The target was the bifunctional protein PyrR from Chrysiogenaceae.

Target sequence: MREIMSARDVDHALTRVASQIIEKHKDISATMVVGLRTRGEHLGRRLVEKLKQMTGHEVPFGVMDSTLYRDDLSMAQSAPVLKGPLAAFDFDGKKVIIVDDVLYTARTIRSALYCVMDQGRPALVEIFVLIDRGHNELPLYAEYVGMKVPTFRDERVKVCLQEIDDEDRVYILQSKDGE

Starting antibody Fv, numbered sequentially along each chain: VH: QVQLVQSGAEVKKPGASVKVSCKASGYTFTDYGISWVRQAPGQGLEWMGVIKANGKTRYAQKLQGRVTMTTDTSTSTAYMELRSLRSDDTAVYYCARREAGIMDVWGQGTTVTVSS VL: DIQMTQSPSSLSASVGDRVTITCRASEDVGNDFSWYQQKPGKAPKLLIYATEFLETGVPSRFSGSGSGTDFTLTISSLQPEDFATYYCQQTIRGHTFGQGTKLEIK

Predicted structure:
């Protein structure tokens, strides 16, 4: 495996994205953050904390526990579930940022968009991913990207966060034979 | 080249404490965390906790309050101390280097026997 | 805690056989999942990390697959050195190991 982001790089990306959000939203009081489980939750919490430090405003935060979407699974049978205090929250007129660790085919973020739009009529919905690895299969993009890293389909990006992985780093994973 | 070498076997009485050492070589010690795993006779592996590269720790809930993990960066050595020993703490104790949430290099193990 | 249940608990097989060991997590662990091999009197050895990636020096007859809650270790053509105990591990919460699968010569 090969490191592509250090702990410092992860922190810098979050700070930069927080600044971009502040510039675009102007009035952060209508901004909301939804983190996708598992690592999107932790990135989302860190983002909200940086927004609070930079603006003094406590941005509402919720967690979406989405089901894995594969060719052999029906999306209609396993809809994402919004958890925590935001489960009953009104998204109408809000600027919603969906946070995930890696953007790949865009199928996960499509499901997250569906869940948010089912909850109300947000003024806009934006996507933040720490890593955009390419290979979109849907015409969906992330408004905020920590790092764009073109990858082969047989590679994987692993985002490690202190909250679960006991380190902040990002790796590209490749299968190694008996070499 | 990358090695973790642990301290020797220990025999302890119930209520005592044990401190196992794990000396690292062949890599930059401060770049990686160290996890501790134990295995009771005839049993599976039980994760005990981790001391991270930044010196912070996280312990298995079952052991919270009885275990302390530390490092000495000047000697590239990690330590695990288990207090208030009981007979069911009899096990082989392993240290392992962590990378990307995995345990890629393991020490040879330290047998700790707790008996009256 | 996330519980990891391996199946079978033990398995007898012959050299050359295709062997499959499964592990189920009580909660979705995504791809944060590893396999270890342990021989008697030895420390565990990492085989597969992130569900499907072989560790350096692991023969290509080993493969991992799965996602979410259901994971599989496959040995395509069993060799004499493969008789050991195999453990699965999730690395997302509490770092739970499975109970082990003992692979023995038939």
């Amino acid at each position: 495996m090969r490191e592509i982001m250090s702990a410092r790089d992860v922190d810098h990306a979050l700070t930069r994205v927080a600044s971009q959000i502040i510039e675009k939203h102007k009035d952060i009081s209508a901004t909301m953050v939804v983190g996708l489980r598992t690592r999107g939750e932790h990135l989302g919490r860190r983002l909200v904390e940086k927004l609070k430090q930079m603006t003094g405003h406590e941005v509402p935060f919720g967690v979406m526990d989405s089901t894995l979407y594969r060719d052999d699974l029906s999306m209609a049978q396993s809809a994402p579930v919004l958890k925590g205090p935001l489960a009953a929250f009104d998204f109408d007129g809000k600027k919603v940022i969906i946070v995930d660790d890696v953007l790949y085919t865009a199928r996960t973020i499509r499901s997250a968009l569906y869940c948010v739009m089912d909850q109300g009529r947000p003024a806009l919905v934006e996507i933040f991913v720490l890593i955009d690895r390419g290979h979109n299969e849907l015409p969906l993009y992330a408004e905020y990207v920590g790092m764009k890293v073109p990858t082969f389909r047989d590679e994987r990006v692993k985002v490690c966060l202190q909250e679960i992985d006991d380190e902040d780093r990002v790796y590209i994973l490749q299968s190694k034979d008996g070499e | 080249q990358v090695q973790l070498v642990q301290s020797g076997a220990e025999v302890k009485k119930p209520g005592a404490s044990v401190k196992v050492s794990c000396k690292a070589s062949g890599y930059t010690f401060t770049d990686y965390g160290i996890s501790w795993v134990r295995q009771a006779p005839g049993q599976g592996l039980e994760w005990m906790g981790v001391i991270k590269a930044n010196g912070k720790t996280r312990y298995a809930q079952k052991l919270q309050g009885r275990v302390t993990m530390t490092t000495d960066t000047s000697t590239s050595t990690a330590y695990m101390e288990l207090r208030s020993l009981r007979s069911d703490d009899t096990a082989v104790y392993y240290c392992a280097r962590r990378e990307a949430g995995i345990m890629d290099v393991w020490g040879q193990g330290t047998t700790v026997t707790v008996s009256s | 805690d996330i519980q990891m249940t391996q199946s079978p608990s033990s398995l007898s097989a012959s050299v050359g056989d295709r062997v499959t060991i499964t592990c189920r997590a009580s909660e979705d662990v995504g791809n944060d999942f590893s396999w270890y091999q342990q021989k008697p009197g030895k420390a565990p050895k990492l085989l597969i990390y992130a569900t499907e990636f072989l560790e350096t020096g692991v023969p290509s007859r080993f493969s991992g697959s799965g996602s979410g809650t259901d994971f599989t270790l496959t040995i395509s053509s069993l060799q004499p050195e493969d008789f050991a105990t195999y453990y699965c591990q999730q690395t997302i919460r509490g770092h739970t190991f499975g109970q082990g699968t003992k692979l023995e010569i038939k």

The structures and binding outcomes described here were all computed, not measured.

The first design edited the starting sequence with heavy K52R (CDR-H2) and light I92L (CDR-L3), and predicted affinity rose. Like the lysine before it, heavy Arg52 hydrogen-bonded to target Gln162 and formed a salt bridge with target Asp166. Light Leu92 rested against target Thr38, as isoleucine had. Light His95 lost its hydrogen bond to Asp166, so the contacts did not explain the gain. This became the parent sequence.

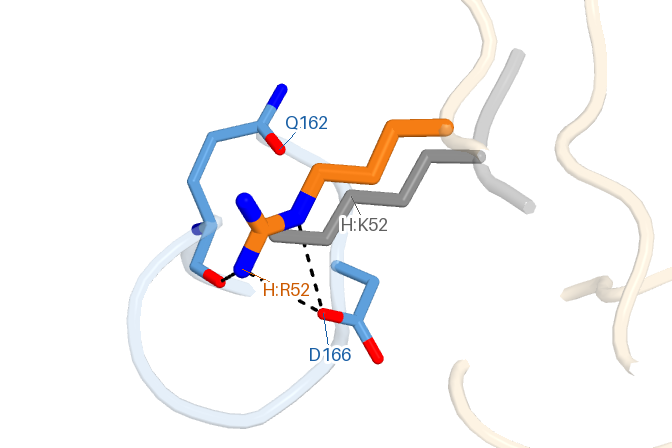
Heavy K52R beside target Gln162 and Asp166, with the old side chain gray, the new one orange and target residues blue. Only one of the repeated predictions is pictured each time, with dashes for its possible hydrogen bonds; the discussion ignores those that don't recur across predictions.

Design 2 combined heavy G33P (CDR-H1), heavy G101A (CDR-H3) and light T91S (CDR-L3). It came out far behind the parent sequence in the prediction and was dropped. Heavy Ala101 pressed against target Asp165, which glycine had only grazed, while heavy Pro33 and light Ser91 made marginal contact. The pose shifted: heavy Arg98 stopped packing against target Asp166, and heavy Ala100 lost its backbone hydrogen bond to target Lys158. Replacing the glycines may have cost room or backbone flexibility.

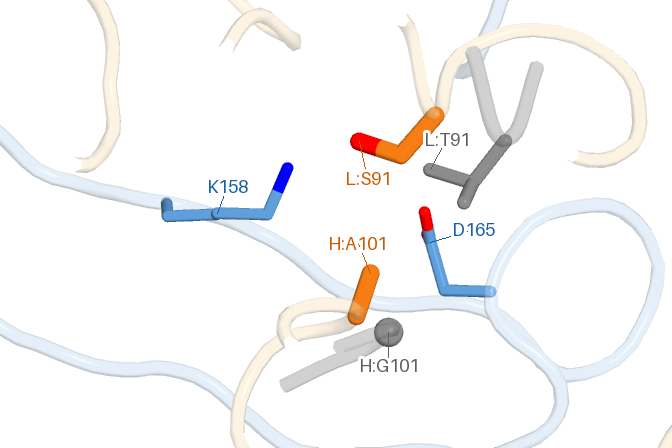
Heavy G101A and light T91S with target Lys158 and Asp165.

With heavy N54T (CDR-H2), light D32Y (CDR-L1) and light H95Y (CDR-L3), design 3 had much lower predicted affinity and was discarded. It could not be placed reliably on the target. Heavy Asn54 and light His95 had made little contact, but light Asp32 had formed salt bridges with target Arg39 and Lys158. Losing that charge to a bulky, neutral tyrosine was a plausible cause.

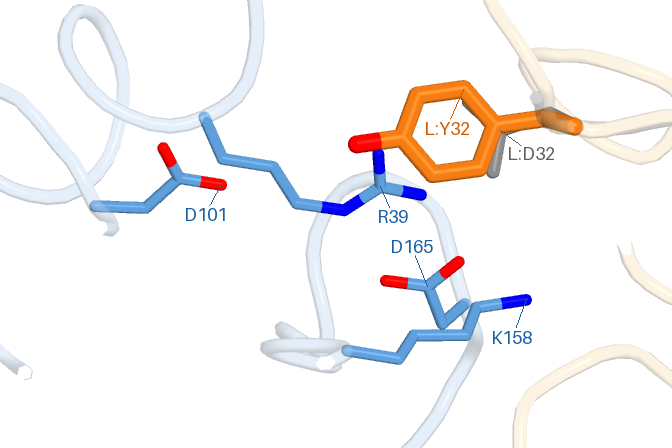
Light D32Y laid onto the earlier pose, with target Arg39, Asp101, Lys158 and Asp165.

Design 4 carried heavy R98F (CDR-H3), light D28W (CDR-L1) and light A50L (CDR-L2). Predicted affinity fell sharply, and the parent sequence stayed. Heavy Arg98 had paired with target Asp166 and bonded to the backbone of Asp165, and light Asp28 had paired with target Arg70. Aromatic rings could replace neither salt bridge. Light Ala50 had bonded through its backbone to target Arg156, where leucine may have been too large. No dependable pose emerged to separate these possibilities.

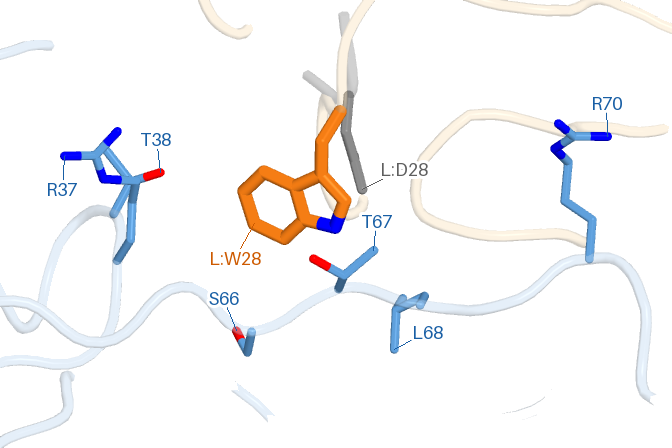
Light D28W near target Arg37, Thr38, Thr67 and Arg70.

Heavy R52Y and light D28T made up design 5, which finished far behind in the prediction and was set aside. Its binding mode was uncertain. The edits removed the charges that had paired heavy Arg52 with target Asp166 and light Asp28 with target Arg70. The rigid tyrosine ring may also have fitted poorly beside target Gln162.

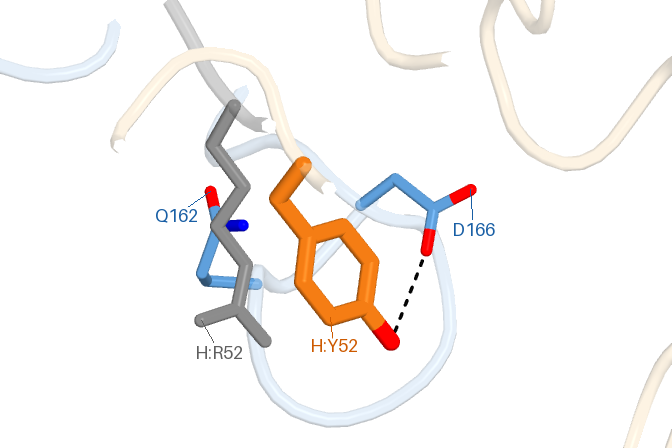
Heavy R52Y with target Gln162 and Asp166.

For design 6, the edits were heavy R52S, light G30E (CDR-L1) and light R93Y (CDR-L3). Predicted affinity was higher, making this the parent sequence. Heavy Ser52 gave up the salt bridge but hydrogen-bonded to target Gln162 and the backbone of Asp166. Perhaps because serine left more room, heavy Asn54 and Lys56 now engaged Gln162, and heavy Arg58 bonded to the backbone of target Ile164.

Where glycine had only brushed target Arg70, light Glu30 added a salt bridge to target Arg39 and a hydrogen bond to Thr38. Light Tyr93 removed a positive charge from beside target Arg37. Any of these changes could have outweighed the loss of the heavy Ala100 backbone bond to target Lys158.

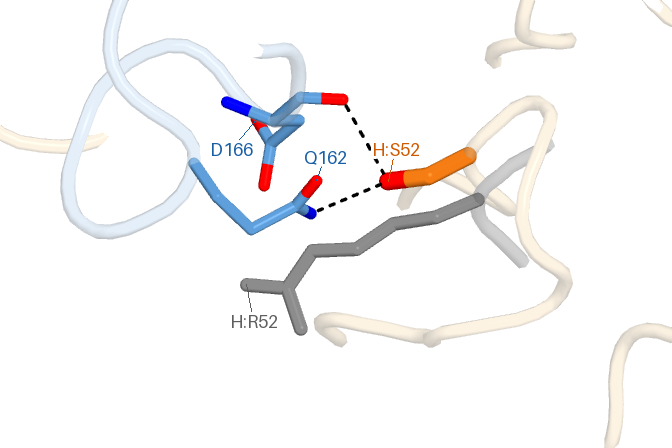
Heavy R52S with target Gln162 and Asp166.

Design 7 introduced heavy S52I, light F53K (CDR-L2) and light T91Y. Its predicted affinity was far lower, and it was not kept. No convincing complex was modelled. Isoleucine lacked the hydroxyl of heavy Ser52, and tyrosine added bulk where light Thr91 had just reached target Ile164. Light Phe53 had lain against target Arg156, Leu173, Gln174 and Ser175, so lysine likely sacrificed packing while bringing a like charge toward Arg156.

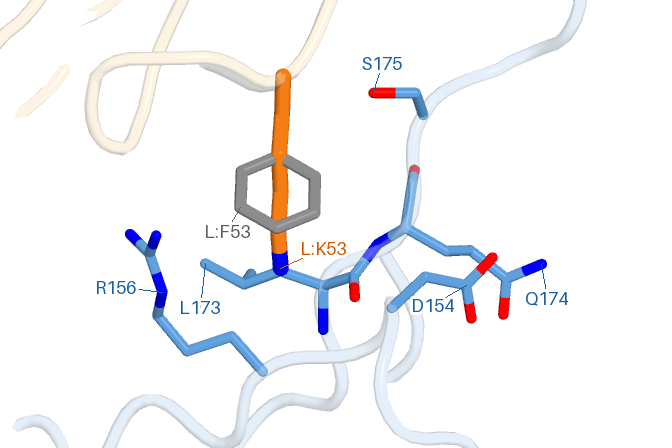
Light F53K laid onto the earlier pose, with target Arg156, Leu173, Gln174 and Ser175.

Design 8, with heavy Y32F (CDR-H1) and heavy N54Y, came out behind in the prediction, leaving the parent sequence unchanged. Heavy Phe32 skimmed target Arg169, as tyrosine had. Heavy Tyr54 lost the asparagine's hydrogen bond to target Gln162 and only grazed that residue and Ala7. Heavy Ser52 also lost its bond to the backbone of target Asp166, suggesting that the ring had disturbed this polar network.

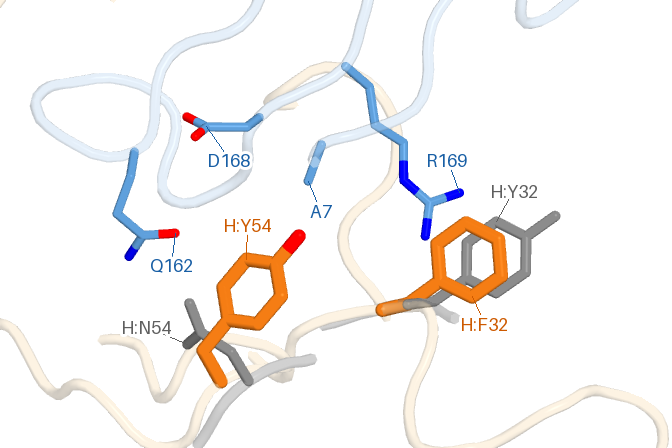
Heavy N54Y and Y32F with target Ala7, Gln162, Asp168 and Arg169.

Heavy S52K, heavy R98K and light E30G went into design 9. Predicted affinity fell a long way, and the edits were dropped. Heavy Lys98 kept the arginine's polar contacts, and heavy Lys52 restored a salt bridge to target Asp166. However, heavy residues 52, 54 and 56 let go of target Gln162, and heavy Arg58 lost the backbone of target Ile164. Light Gly30 also forfeited the contacts with target Thr38 and Arg39. The extra salt bridge apparently could not compensate.

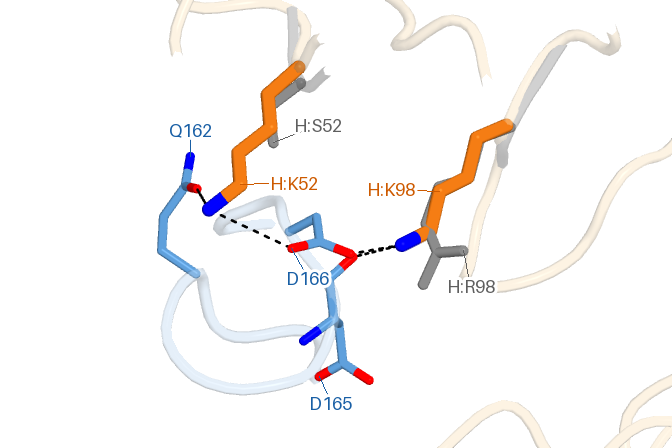
Heavy S52K and R98K with target Gln162, Asp165 and Asp166.

Design 10 paired light L92M with light H95L. Predicted affinity was about level, so the parent sequence remained. Light Met92 packed against target Ile164 instead of Thr38, and light Leu95 lost the histidine's faint contact with target Asp166. Heavy Arg58 moved its hydrogen bond from the backbone of target Ile164 to that of Glu163. Light Tyr93 gained a bond to target His42, while light Tyr49 lost packing against target Leu173. Gains and losses seemed to cancel.

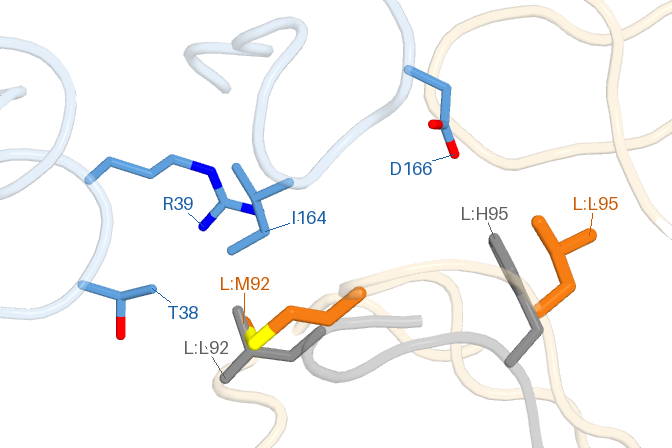
Light L92M and H95L with target Thr38, Arg39, Ile164 and Asp166.

In design 11, heavy A100L and G101Y (both CDR-H3) accompanied light Y49D (framework). It ended far behind in the prediction and was discarded. Its pose could not be established. Heavy Ala100 had nestled against target Met1, Lys158 and Tyr171, with its backbone bonded to Glu167, so larger residues here and at heavy 101 may not have fitted. Aspartate was also a poor chemical substitute for the light Tyr49 ring, which had covered hydrophobic target Met1 and Leu173.

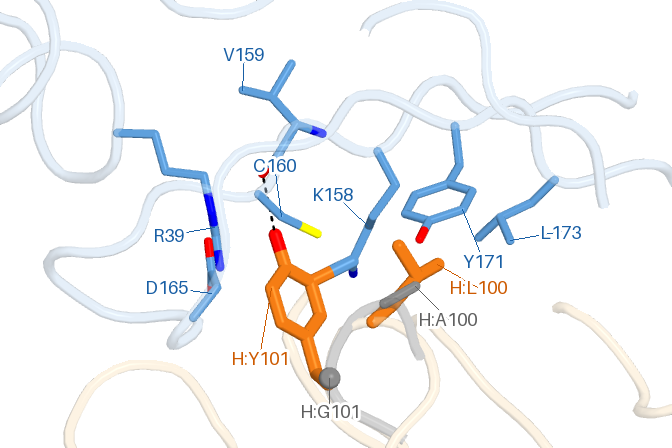
Heavy A100L and G101Y with target Lys158, Asp165, Tyr171 and Leu173.

Light D32I and light Y93W gave design 12 a much lower predicted affinity, and neither was kept. No reliable pose was found. As in design 3, light Asp32 could no longer pair with target Arg39 and Lys158, which strengthened the case for an acid there. Tryptophan also added bulk where light Tyr93 had brushed target Arg37 and Thr38, and may have contributed.

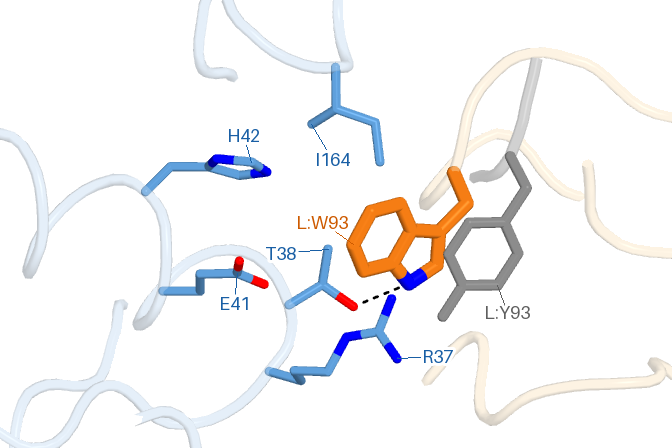
Light Y93W near target Arg37, Thr38, His42 and Ile164.

Design 13 contained heavy D31S (CDR-H1), heavy R98L and light H95R. It came out ahead in the prediction and became the parent sequence. Heavy Ser31 kept the hydrogen bond to target Arg169, which ran through the binder's backbone. Heavy Leu98 still packed against target Asp166 but lost the arginine's polar contacts. Light Arg95 supplied a salt bridge to Asp166, which histidine had hardly reached, so the charge partner effectively changed chains. Heavy Ala100 regained its backbone bond to target Lys158 in place of packing, and light Leu92 reached target Ile164. No edit could be credited alone.

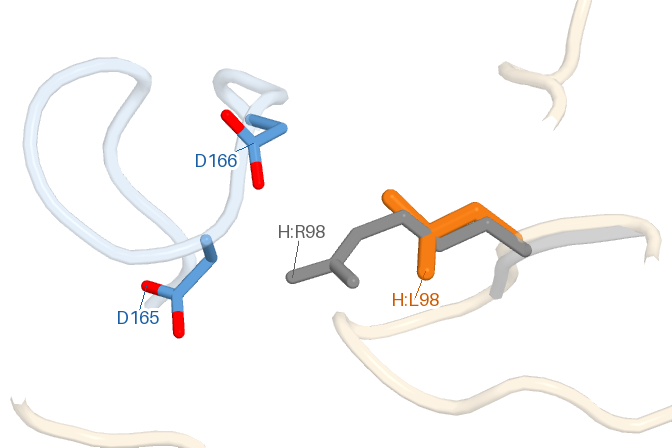
Heavy R98L with target Asp165 and Asp166.

Design 14 used light L54Y (CDR-L2) and light Y93R. Predicted affinity was essentially unchanged, and the parent sequence was retained. Light Tyr54 packed against target Lys176, where leucine had made no lasting contact. Light Arg93 exchanged the tyrosine's hydrogen bond to target Arg37 for a nearby like charge. Light Asp28 gained a bond to target Thr67, and light Leu92 lost target Ile164. These effects may have offset one another.

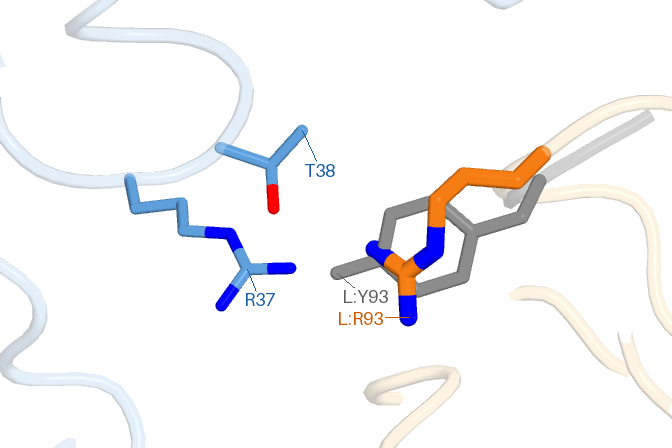
Light Y93R with target Arg37 and Thr38.

Design 13 was the best overall, with a confidently modelled interface and far higher predicted affinity than the start. It carried heavy D31S, K52S and R98L, and light G30E, I92L, R93Y and H95R.

Final sequence: VH: QVQLVQSGAEVKKPGASVKVSCKASGYTFTSYGISWVRQAPGQGLEWMGVISANGKTRYAQKLQGRVTMTTDTSTSTAYMELRSLRSDDTAVYYCARLEAGIMDVWGQGTTVTVSS VL: DIQMTQSPSSLSASVGDRVTITCRASEDVENDFSWYQQKPGKAPKLLIYATEFLETGVPSRFSGSGSGTDFTLTISSLQPEDFATYYCQQTLYGRTFGQGTKLEIK

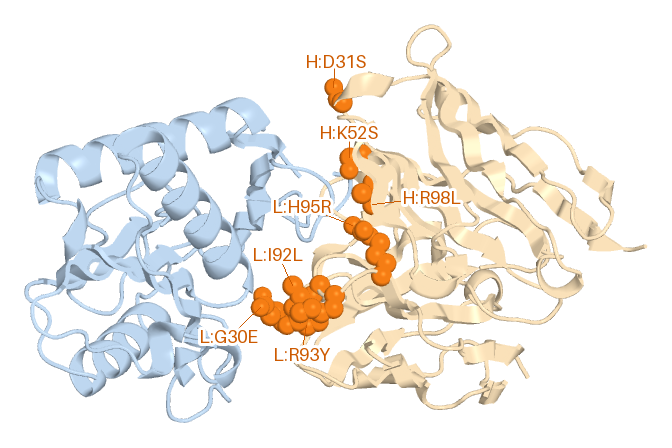
The final complex, with the target pale blue, the binder pale orange and side chains that differ from the start as orange spheres.

The predictions favored matching charge to each part of this target, although edits always came in groups, leaving individual preferences as inferences. Acids at light 30, 32 and 52 faced target Arg39, Lys158 and Arg156. Arginines at heavy 58 and light 95 met target Asp166, alongside leucine at heavy 98. Small polar residues at heavy 52 and 54 suited target Gln162. Aromatics at light 49 and 53 covered the surface around target Leu173, while heavy Ala100 and Gly101 kept CDR-H3 compact beside target Met1, Tyr171 and Glu167. Light 92, 93 and 95 tolerated some variation. The changes to avoid, on these predictions, were neutralizing light Asp32, replacing the light 49 or 53 rings with charged residues, enlarging heavy 100 or 101, and placing bulky hydrophobic or aromatic side chains at heavy 52 or 54.